# Tuning a minibinder against gamma-crystallin S

Gamma-crystallin S is a structural protein of the vertebrate eye lens. The site considered here is a patch of loops, strands and a short helix, with a mix of aromatic, greasy and charged side chains.

Target sequence: MTGTPVLPFVCPVSQITFYEDKNFQGRHYDSDCDCTDFHMYLSRCNSIRVEGGTWAVYERPNFAGYMYILPRGEYPEYQHWMGLNDRLSSCSAVHLSSGGQYKIQIFEKGDFTGQMYETTEDCPSIMEQFHMREVHSCKVLEGAWIFYELPNYRGRQYLLDKKEYRKPIDWGAASPAIQSFRRIVE

Starting minibinder, 88 residues: MSKEEVIEFFSKDLKEILKEEEELRKFYKDYLKRHPGEKISFEEYIKKYLKAVVYYHMRIYFKDMKLLKEIEKDIDELIEKLVKEFKQ

Predicted starting complex, target first:
Amino acid sequence: MTGTPVLPFVCPVSQITFYEDKNFQGRHYDSDCDCTDFHMYLSRCNSIRVEGGTWAVYERPNFAGYMYILPRGEYPEYQHWMGLNDRLSSCSAVHLSSGGQYKIQIFEKGDFTGQMYETTEDCPSIMEQFHMREVHSCKVLEGAWIFYELPNYRGRQYLLDKKEYRKPIDWGAASPAIQSFRRIVE
Amino acid sequence: MSKEEVIEFFSKDLKEILKEEEELRKFYKDYLKRHPGEKISFEEYIKKYLKAVVYYHMRIYFKDMKLLKEIEKDIDELIEKLVKEFKQ
């Protein structure tokens, strides 16, 4: 539209920058807000700088495909966010609760049935802490959380907001195999 | 966590990752396809990958990137040792 010159000039601070090449080289795309599709500007992404906030970055447009949560920091190669490849197409800022409260219930079976466990803390191993192999439903009562398919916050990630998830597809997963989870904190 | 506890965590965690040689070779092959001009050996790639894993855990699990700077030399030495043992 119009970003016409206004004197004195405004210098917006980008919150996340995607770089085409490793080590923050090549073309780049800067953003300070959600973007549903930046692939037309940058067809590959091999490094990222997060200057502020925490961001969810997605393989496909419209917040689809594999997702990675990036707190503030520098990521000189895609392996640094545990990415599978150099394809990212959308991003959104993660909005954290100002109260800093966190509570989640995980359930053995779908629709909030079976054995239930409640916690306010990160869990690096669901098997060790709760003796569960799978999570079939959950309720996020406070805060935002990340489910991981493997222990120690590895494997495919799923972002969970404050709401109820009756089955794995409701958090985007094809499988109930969740082995760790953590809070998204400032 | 203390430096010693963090290093011990990675000593165990990186050893487990190295047991999955077939997966590591798949990652390496995919990496070469995406970086056709780069001449990197499998051994060099493994070191790169393990260091990325350390950075990830220091950022996400331990939430202590300042400590990472203090122990980076120790981590590099650990990775060298583990990869040397992996070749055996």
């Amino acid at each position: 539209m119009t970003g016409t010159p206004v004197l004195p000039f405004v210098c917006p601070v980008s919150q996340i920058t995607f770089y085409e090449d490793k080590n923050f080289q090549g073309r780049h795309y800067d953003s300070d807000c959600d973007c549903t599709d930046f692939h037309m500007y940058l067809s590959r992404c091999n490094s990222i700088r997060v200057e502020g906030g925490t961001w969810a970055v997605y393989e496909r447009p419209n917040f689809a495909g594999y997702m990675y949560i990036l707190p503030r920091g520098e990521y000189p190669e895609y392996q640094h966010w545990m990415g599978l490849n150099d394809r990212l197409s959308s991003c959104s800022a993660v909005h954290l609760s100002s109260g800093g409260q966190y509570k989640i219930q995980i359930f053995e079976k779908g629709d909030f049935t079976g054995q239930m466990y409640e916690t306010t803390e990160d869990c690096p191993s669901i098997m060790e802490q709760f003796h569960m192999r799978e999570v079939h439903s959950c309720k996020v009562l406070e805060g935002a959380w990340i489910f991981y398919e493997l222990p120690n916050y590895r494997g495919r990630q799923y972002l969970l907001d404050k709401k109820e998830y009756r089955k794995p597809i409701d958090w985007g997963a094809a499988s109930p195999a969740i082995q760790s989870f953590r809070r998204i904190v400032e | 966590m203390s430096k010693e506890e963090v290093i011990e965590f990675f000593s165990k965690d990186l050893k487990e990752i190295l047991k999955e040689e077939e997966e590591l070779r798949k990652f390496y092959k995919d990496y070469l396809k995406r970086h056709p001009g780069e001449k990197i050996s499998f051994e060099e790639y493994i070191k790169k990958y393990l260091k990325a894993v350390v950075y990830y855990h220091m950022r996400i699990y331990f939430k202590d990137m300042k400590l990472l700077k203090e122990i980076e030399k120790d981590i590099d030495e650990l990775i060298e040792k583990l990869v040397k043992e992996f070749k055996q």

All structures and effects on binding below were computed rather than measured. Each step mutated the best design so far, called the reference.

## 1. D13E/A52T/R59A

With D13E/A52T/R59A, predicted binding ended up far worse. No reliable complex emerged, leaving only the old contacts as clues. Binder Arg59 had rested against target Pro71 and Tyr75 and hydrogen-bonded to the Glu74 backbone, beyond alanine's reach. Threonine may also have crowded target Gln79 and His80, where binder Ala52 had sat.

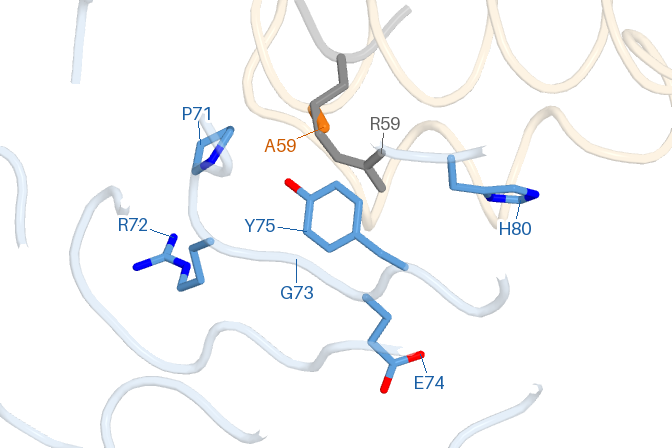
R59A near target Pro71, Glu74 and Tyr75, with the old side chain gray, the new one orange and target residues blue. In every panel, a dashed line is a polar contact in that particular model; a bond that most other predictions lack is treated as absent in the text.

## 2. E38K/K48Q

In this model, E38K/K48Q left the design much worse at binding, with no dependable placement. Binder Glu38 and Lys48 had formed salt bridges with target Lys22 and Glu77, respectively. Reversing one charge and neutralizing the other probably undid both pairings.

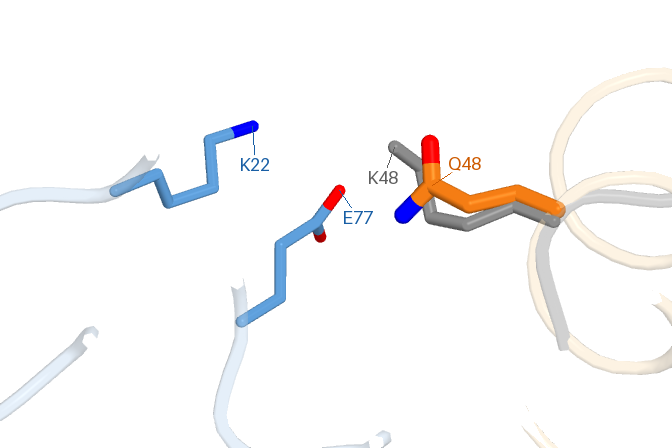
K48Q, overlaid on the earlier pose, beside target Lys22 and Glu77.

## 3. D13E/H35N/D74S

The takeaway for D13E/H35N/D74S was that predicted binding improved, making this the reference. The binder's longer Glu13 kept the salt bridge to target Arg154 and added a hydrogen bond to Asn152. Binder Asn35 hydrogen-bonded to target Lys22, replacing histidine's contacts with Lys22 and Asn46, while binder Ser74 made no lasting contact. The new bonds may have helped, though no mutation was tested alone.

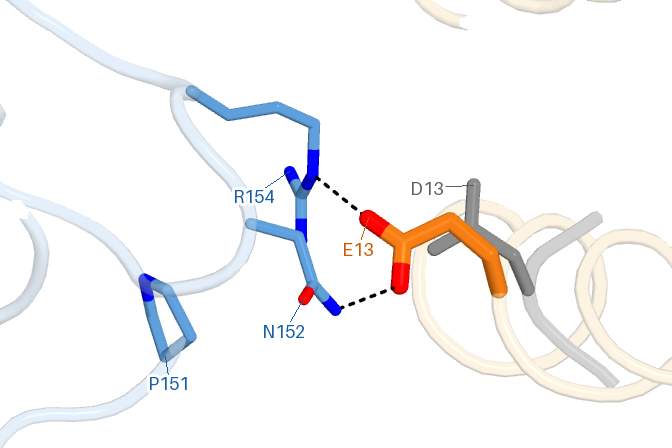
D13E beside target Pro151, Asn152 and Arg154.

## 4. A52V/H57Q/K87F

For A52V/H57Q/K87F, the computed call was far worse, and the complex was uncertain. Binder His57 had lain against target Arg154 and hydrogen-bonded to the Asn152 backbone, a fit that flexible glutamine might not reproduce. Valine added bulk near target Gln79 and His80, whereas binder Lys87 had no regular partner to lose.

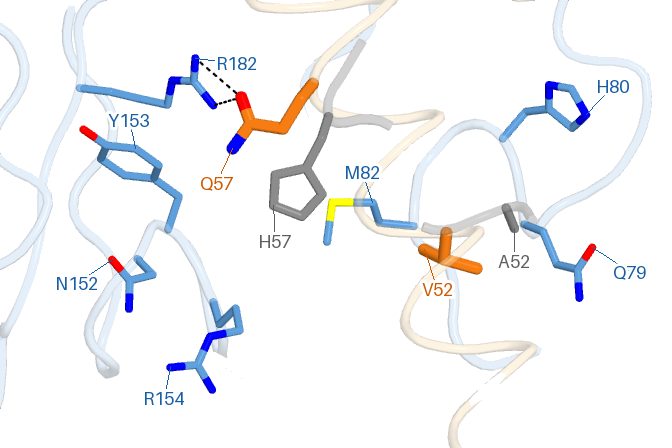
A52V/H57Q with target Gln79, His80, Asn152 and Arg154.

## 5. Y45H/H57R

The binder bearing Y45H/H57R fell far short of the reference in the prediction and could not be placed reliably. Binder Tyr45 had only grazed target Gln79. The likelier problem was arginine at binder position 57, which would bring a positive charge next to target Arg154.

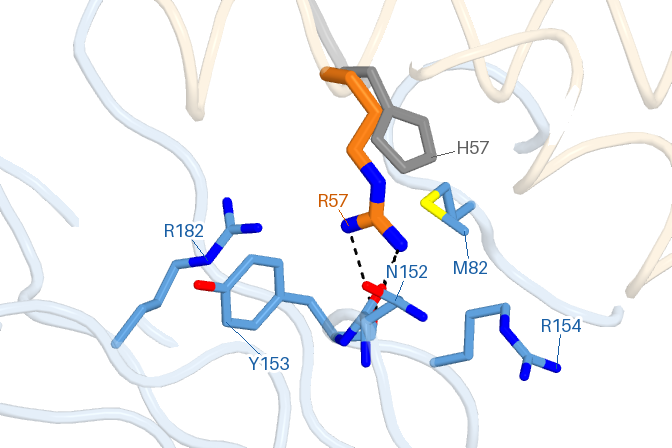
H57R near target Asn152, Tyr153 and Arg154.

## 6. F27L/K87A

The F27L/K87A variant was predicted to bind more tightly than the reference, and replaced it. Neither position touched the target consistently, before or after. An unfavorable approach between binder Arg34 and target Arg87 disappeared, but direct contacts at the mutated positions did not explain the gain.

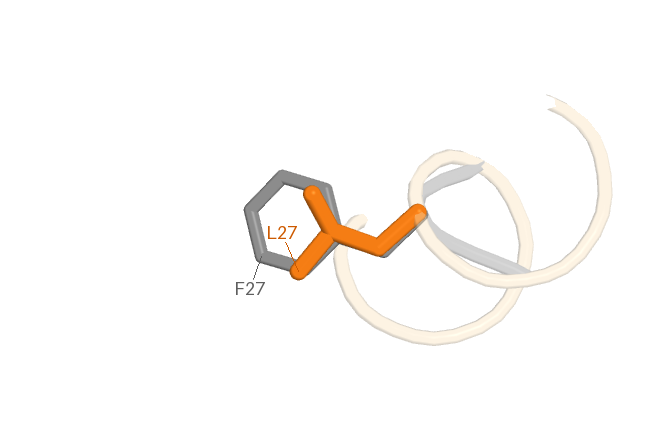
F27L, with no target residue near enough to draw.

## 7. F9M/Y56F/I60F

As for F9M/Y56F/I60F, modelled binding ended up far worse, without a trustworthy structure. Binder Tyr56 had leaned on target Met82 and Tyr153 and hydrogen-bonded to the latter's backbone; phenylalanine lacks the hydroxyl for such a bond. A ring replacing binder Ile60 may have fitted poorly against target Pro71, Tyr153 and Arg182. Binder Phe9's contact with target Asn152 was also at stake.

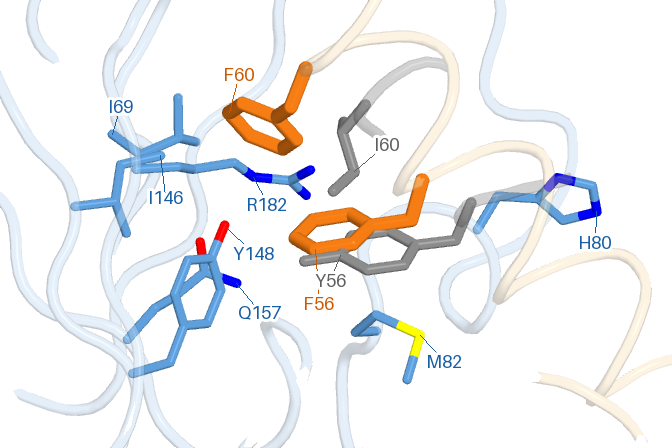
Y56F/I60F near target Met82, Tyr148 and Arg182.

## 8. A52V/Y55K/H57N

In this model, A52V/Y55K/H57N appeared to leave the binder far worse at binding. Its position was unresolved, but two rings that had met the target were gone: binder Tyr55 against target His80, and binder His57 against target Arg154. As in steps 1 and 4, enlarging binder Ala52 may have contributed.

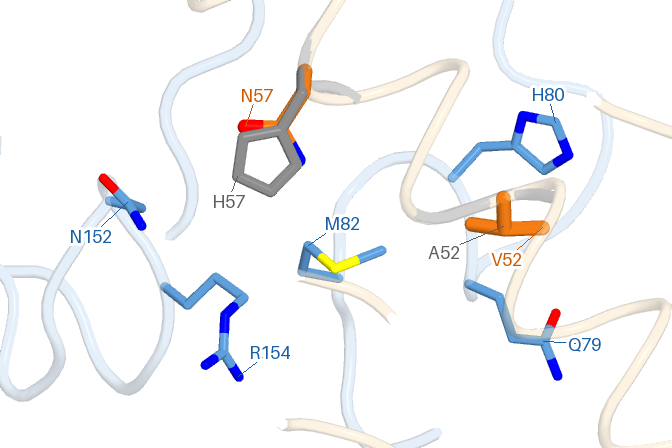
A52V/H57N, overlaid on the earlier pose, with target Gln79, His80, Asn152 and Arg154.

## 9. E38Q/V53F/R59G

The takeaway for E38Q/V53F/R59G was that predicted binding deteriorated sharply, with no convincing complex. Glycine removed binder Arg59's side chain and may have loosened helix 3. Phenylalanine may have been too large for binder Val53's spot against target Met82, and glutamine could not preserve the salt bridge to target Lys22.

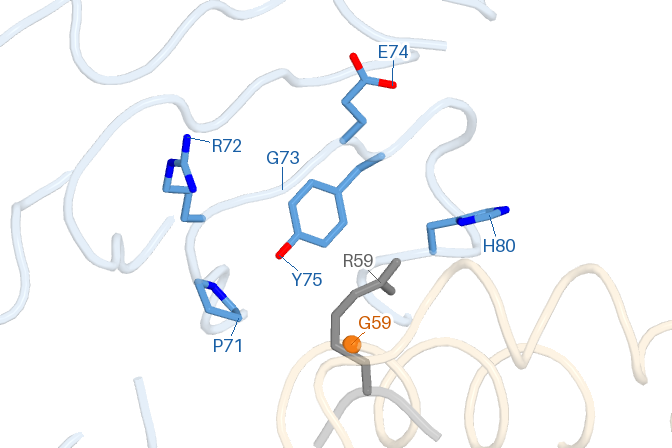
R59G beside target Pro71, Glu74 and Tyr75.

## 10. Y45F

For Y45F, the computed call was far better, and it became the reference. Removing one hydroxyl turned a helix 3 residue that had skimmed target Gln79 into one that packed against target Leu84. A fully nonpolar ring plausibly suited that leucine better.

The whole binder also shifted. Its Glu13 let go of target Asn152 and Arg154, and its Glu23 took over the Arg154 salt bridge. Binder Glu23 and Leu27, both on helix 2, now rested on target Leu150, so the gain may reflect the whole rearrangement.

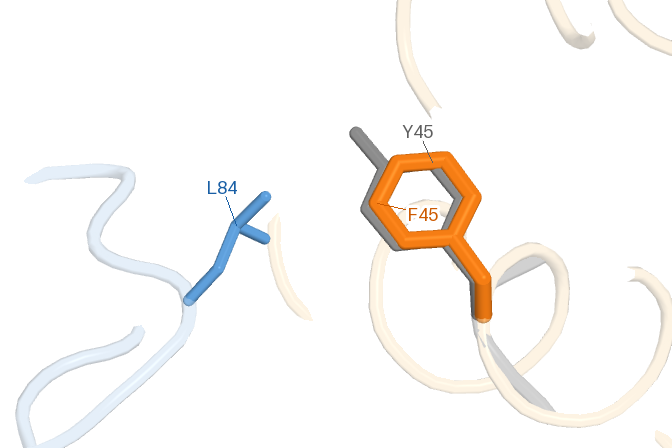
Y45F beside target Leu84, with the old binder overlaid on the new pose.

## 11. F45V/Y56F/R59M

The binder bearing F45V/Y56F/R59M badly underperformed the reference in the model. Its smaller Val45 lost touch with target Leu84. Binder Phe56 still met target Trp81, Met82 and Tyr148, but lacked tyrosine's hydrogen bonds to Tyr148 and Arg182. Binder Met59 retained target Tyr75 while losing the bonds to His80 and the Glu74 backbone. The remaining packing apparently could not cover these losses.

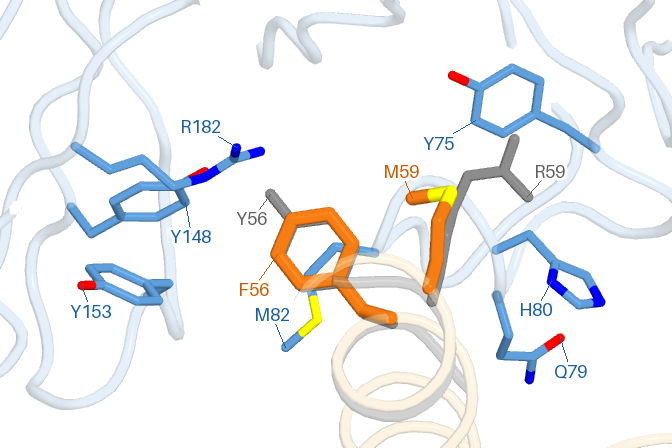
Y56F/R59M with target Tyr75, His80, Tyr148 and Arg182.

## 12. I60L

The I60L variant was predicted to bind about as tightly as the reference and was not carried forward. Leucine sat against target Tyr153 and Arg182 just as isoleucine had, suggesting that this helix 3 position accepted either branching pattern.

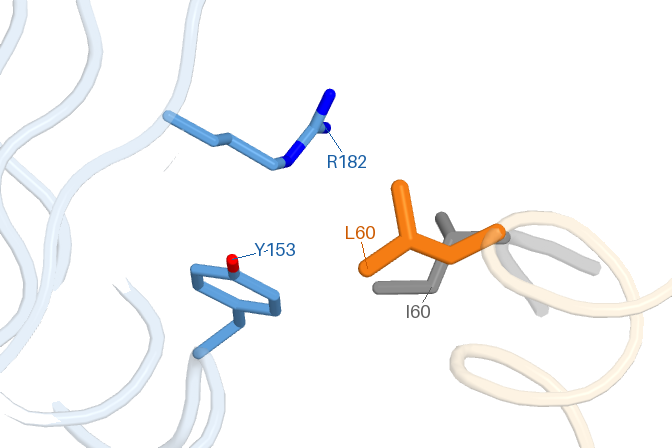
I60L beside target Tyr153 and Arg182.

## 13. R34F/Y56W/M65D

With R34F/Y56W/M65D, computed binding ended up far worse, and no clear binding mode emerged. Binder Arg34 had formed a salt bridge with target Glu59, which phenylalanine could not supply. Tryptophan may have overfilled binder Tyr56's niche, and aspartate introduced a charge where binder Met65 had brushed target His80.

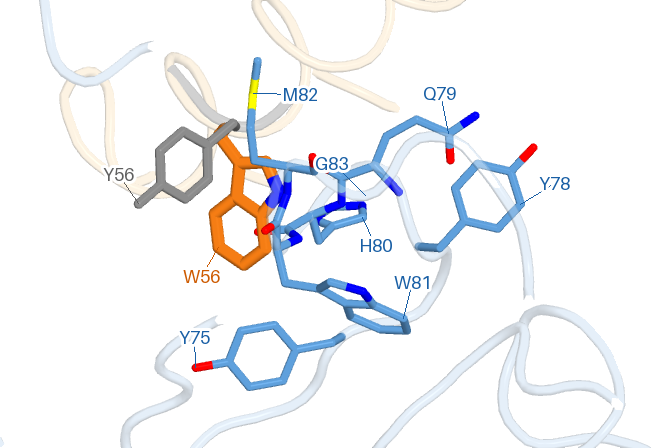
Y56W, overlaid on the earlier pose, near target His80, Trp81 and Met82.

## 14. E23L/Y31H/Y56N

In this model, E23L/Y31H/Y56N left the design much worse at binding. Binder Leu23 stayed on target Leu150 but gave up the Arg154 salt bridge, while binder His31 still touched target Leu84. Binder Asn56 kept target Met82 and bonded to the Tyr153 backbone, yet lost Trp81, Tyr148 and Arg182. Binder Tyr49 also disengaged. New polar contacts elsewhere, including a restored bridge from binder Glu13 to target Arg154, apparently did not compensate.

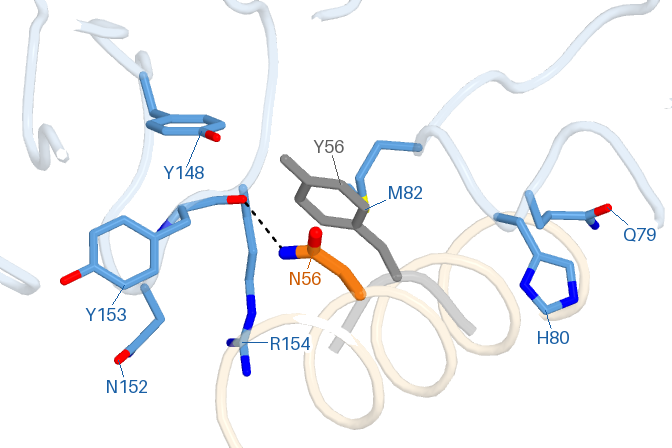
Y56N near target Met82, Tyr148 and Tyr153.

## 15. F45D/M65H

The takeaway for F45D/M65H was that predicted binding deteriorated greatly. Neither new side chain held on to the target, and binder Arg34 lost its backbone hydrogen bond with target Arg87. Because binder Met65 had made so little contact, the likelier cause was trading the ring on target Leu84 for a short, charged aspartate.

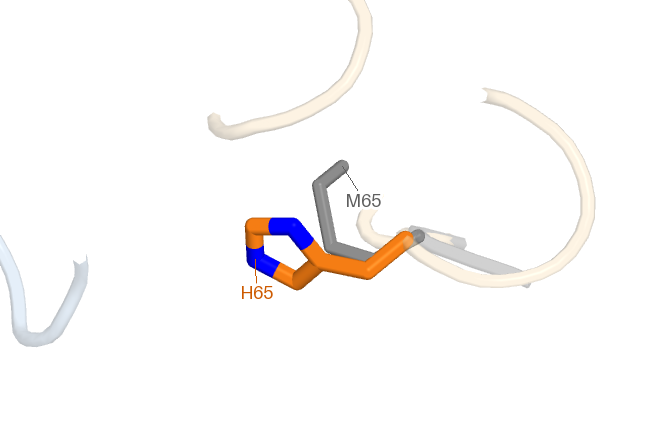
M65H, with the old binder overlaid on the new pose and no target residue near enough to draw.

## What this target wants from a binder

The best design came from step 10 and was predicted to bind far better than the start. It carried D13E/F27L/H35N/Y45F/D74S/K87A.

Final sequence: MSKEEVIEFFSKELKEILKEEEELRKLYKDYLKRNPGEKISFEEFIKKYLKAVVYYHMRIYFKDMKLLKEIEKSIDELIEKLVKEFAQ

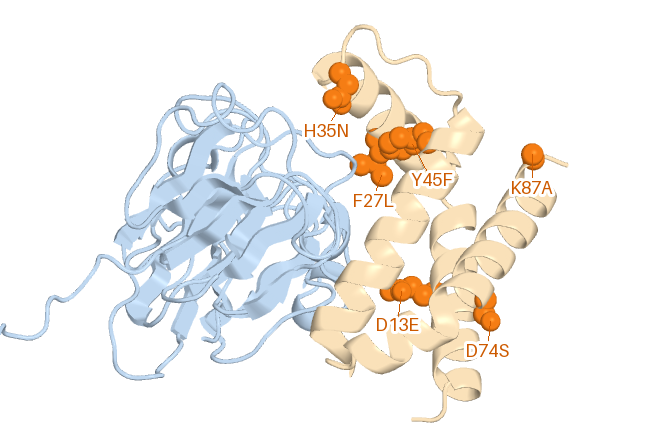
The final complex, with the target pale blue, the binder pale orange and side chains that differ from the start as orange spheres.

The predictions favor an interface built on binder helix 3. The clearest preference, from a single mutation, is phenylalanine over tyrosine at position 45, against target Leu84. Binder position 60 takes isoleucine or leucine against target Tyr153 and Arg182.

Other preferences are inferred from combined mutations. They favor binder Tyr56, which both packs and hydrogen-bonds around target Met82, Tyr148 and Arg182. They also favor binder His57 and Arg59, which bond to the target's backbone, and compact residues at 52 and 53. On helix 2, binder Glu23 and Arg34 complement the charges of target Arg154 and Glu59.

The predictions argue against small or charged residues at binder position 45, extra bulk at 52 and 53, and swaps that sacrifice the hydrogen bonds at 56, 57 and 59.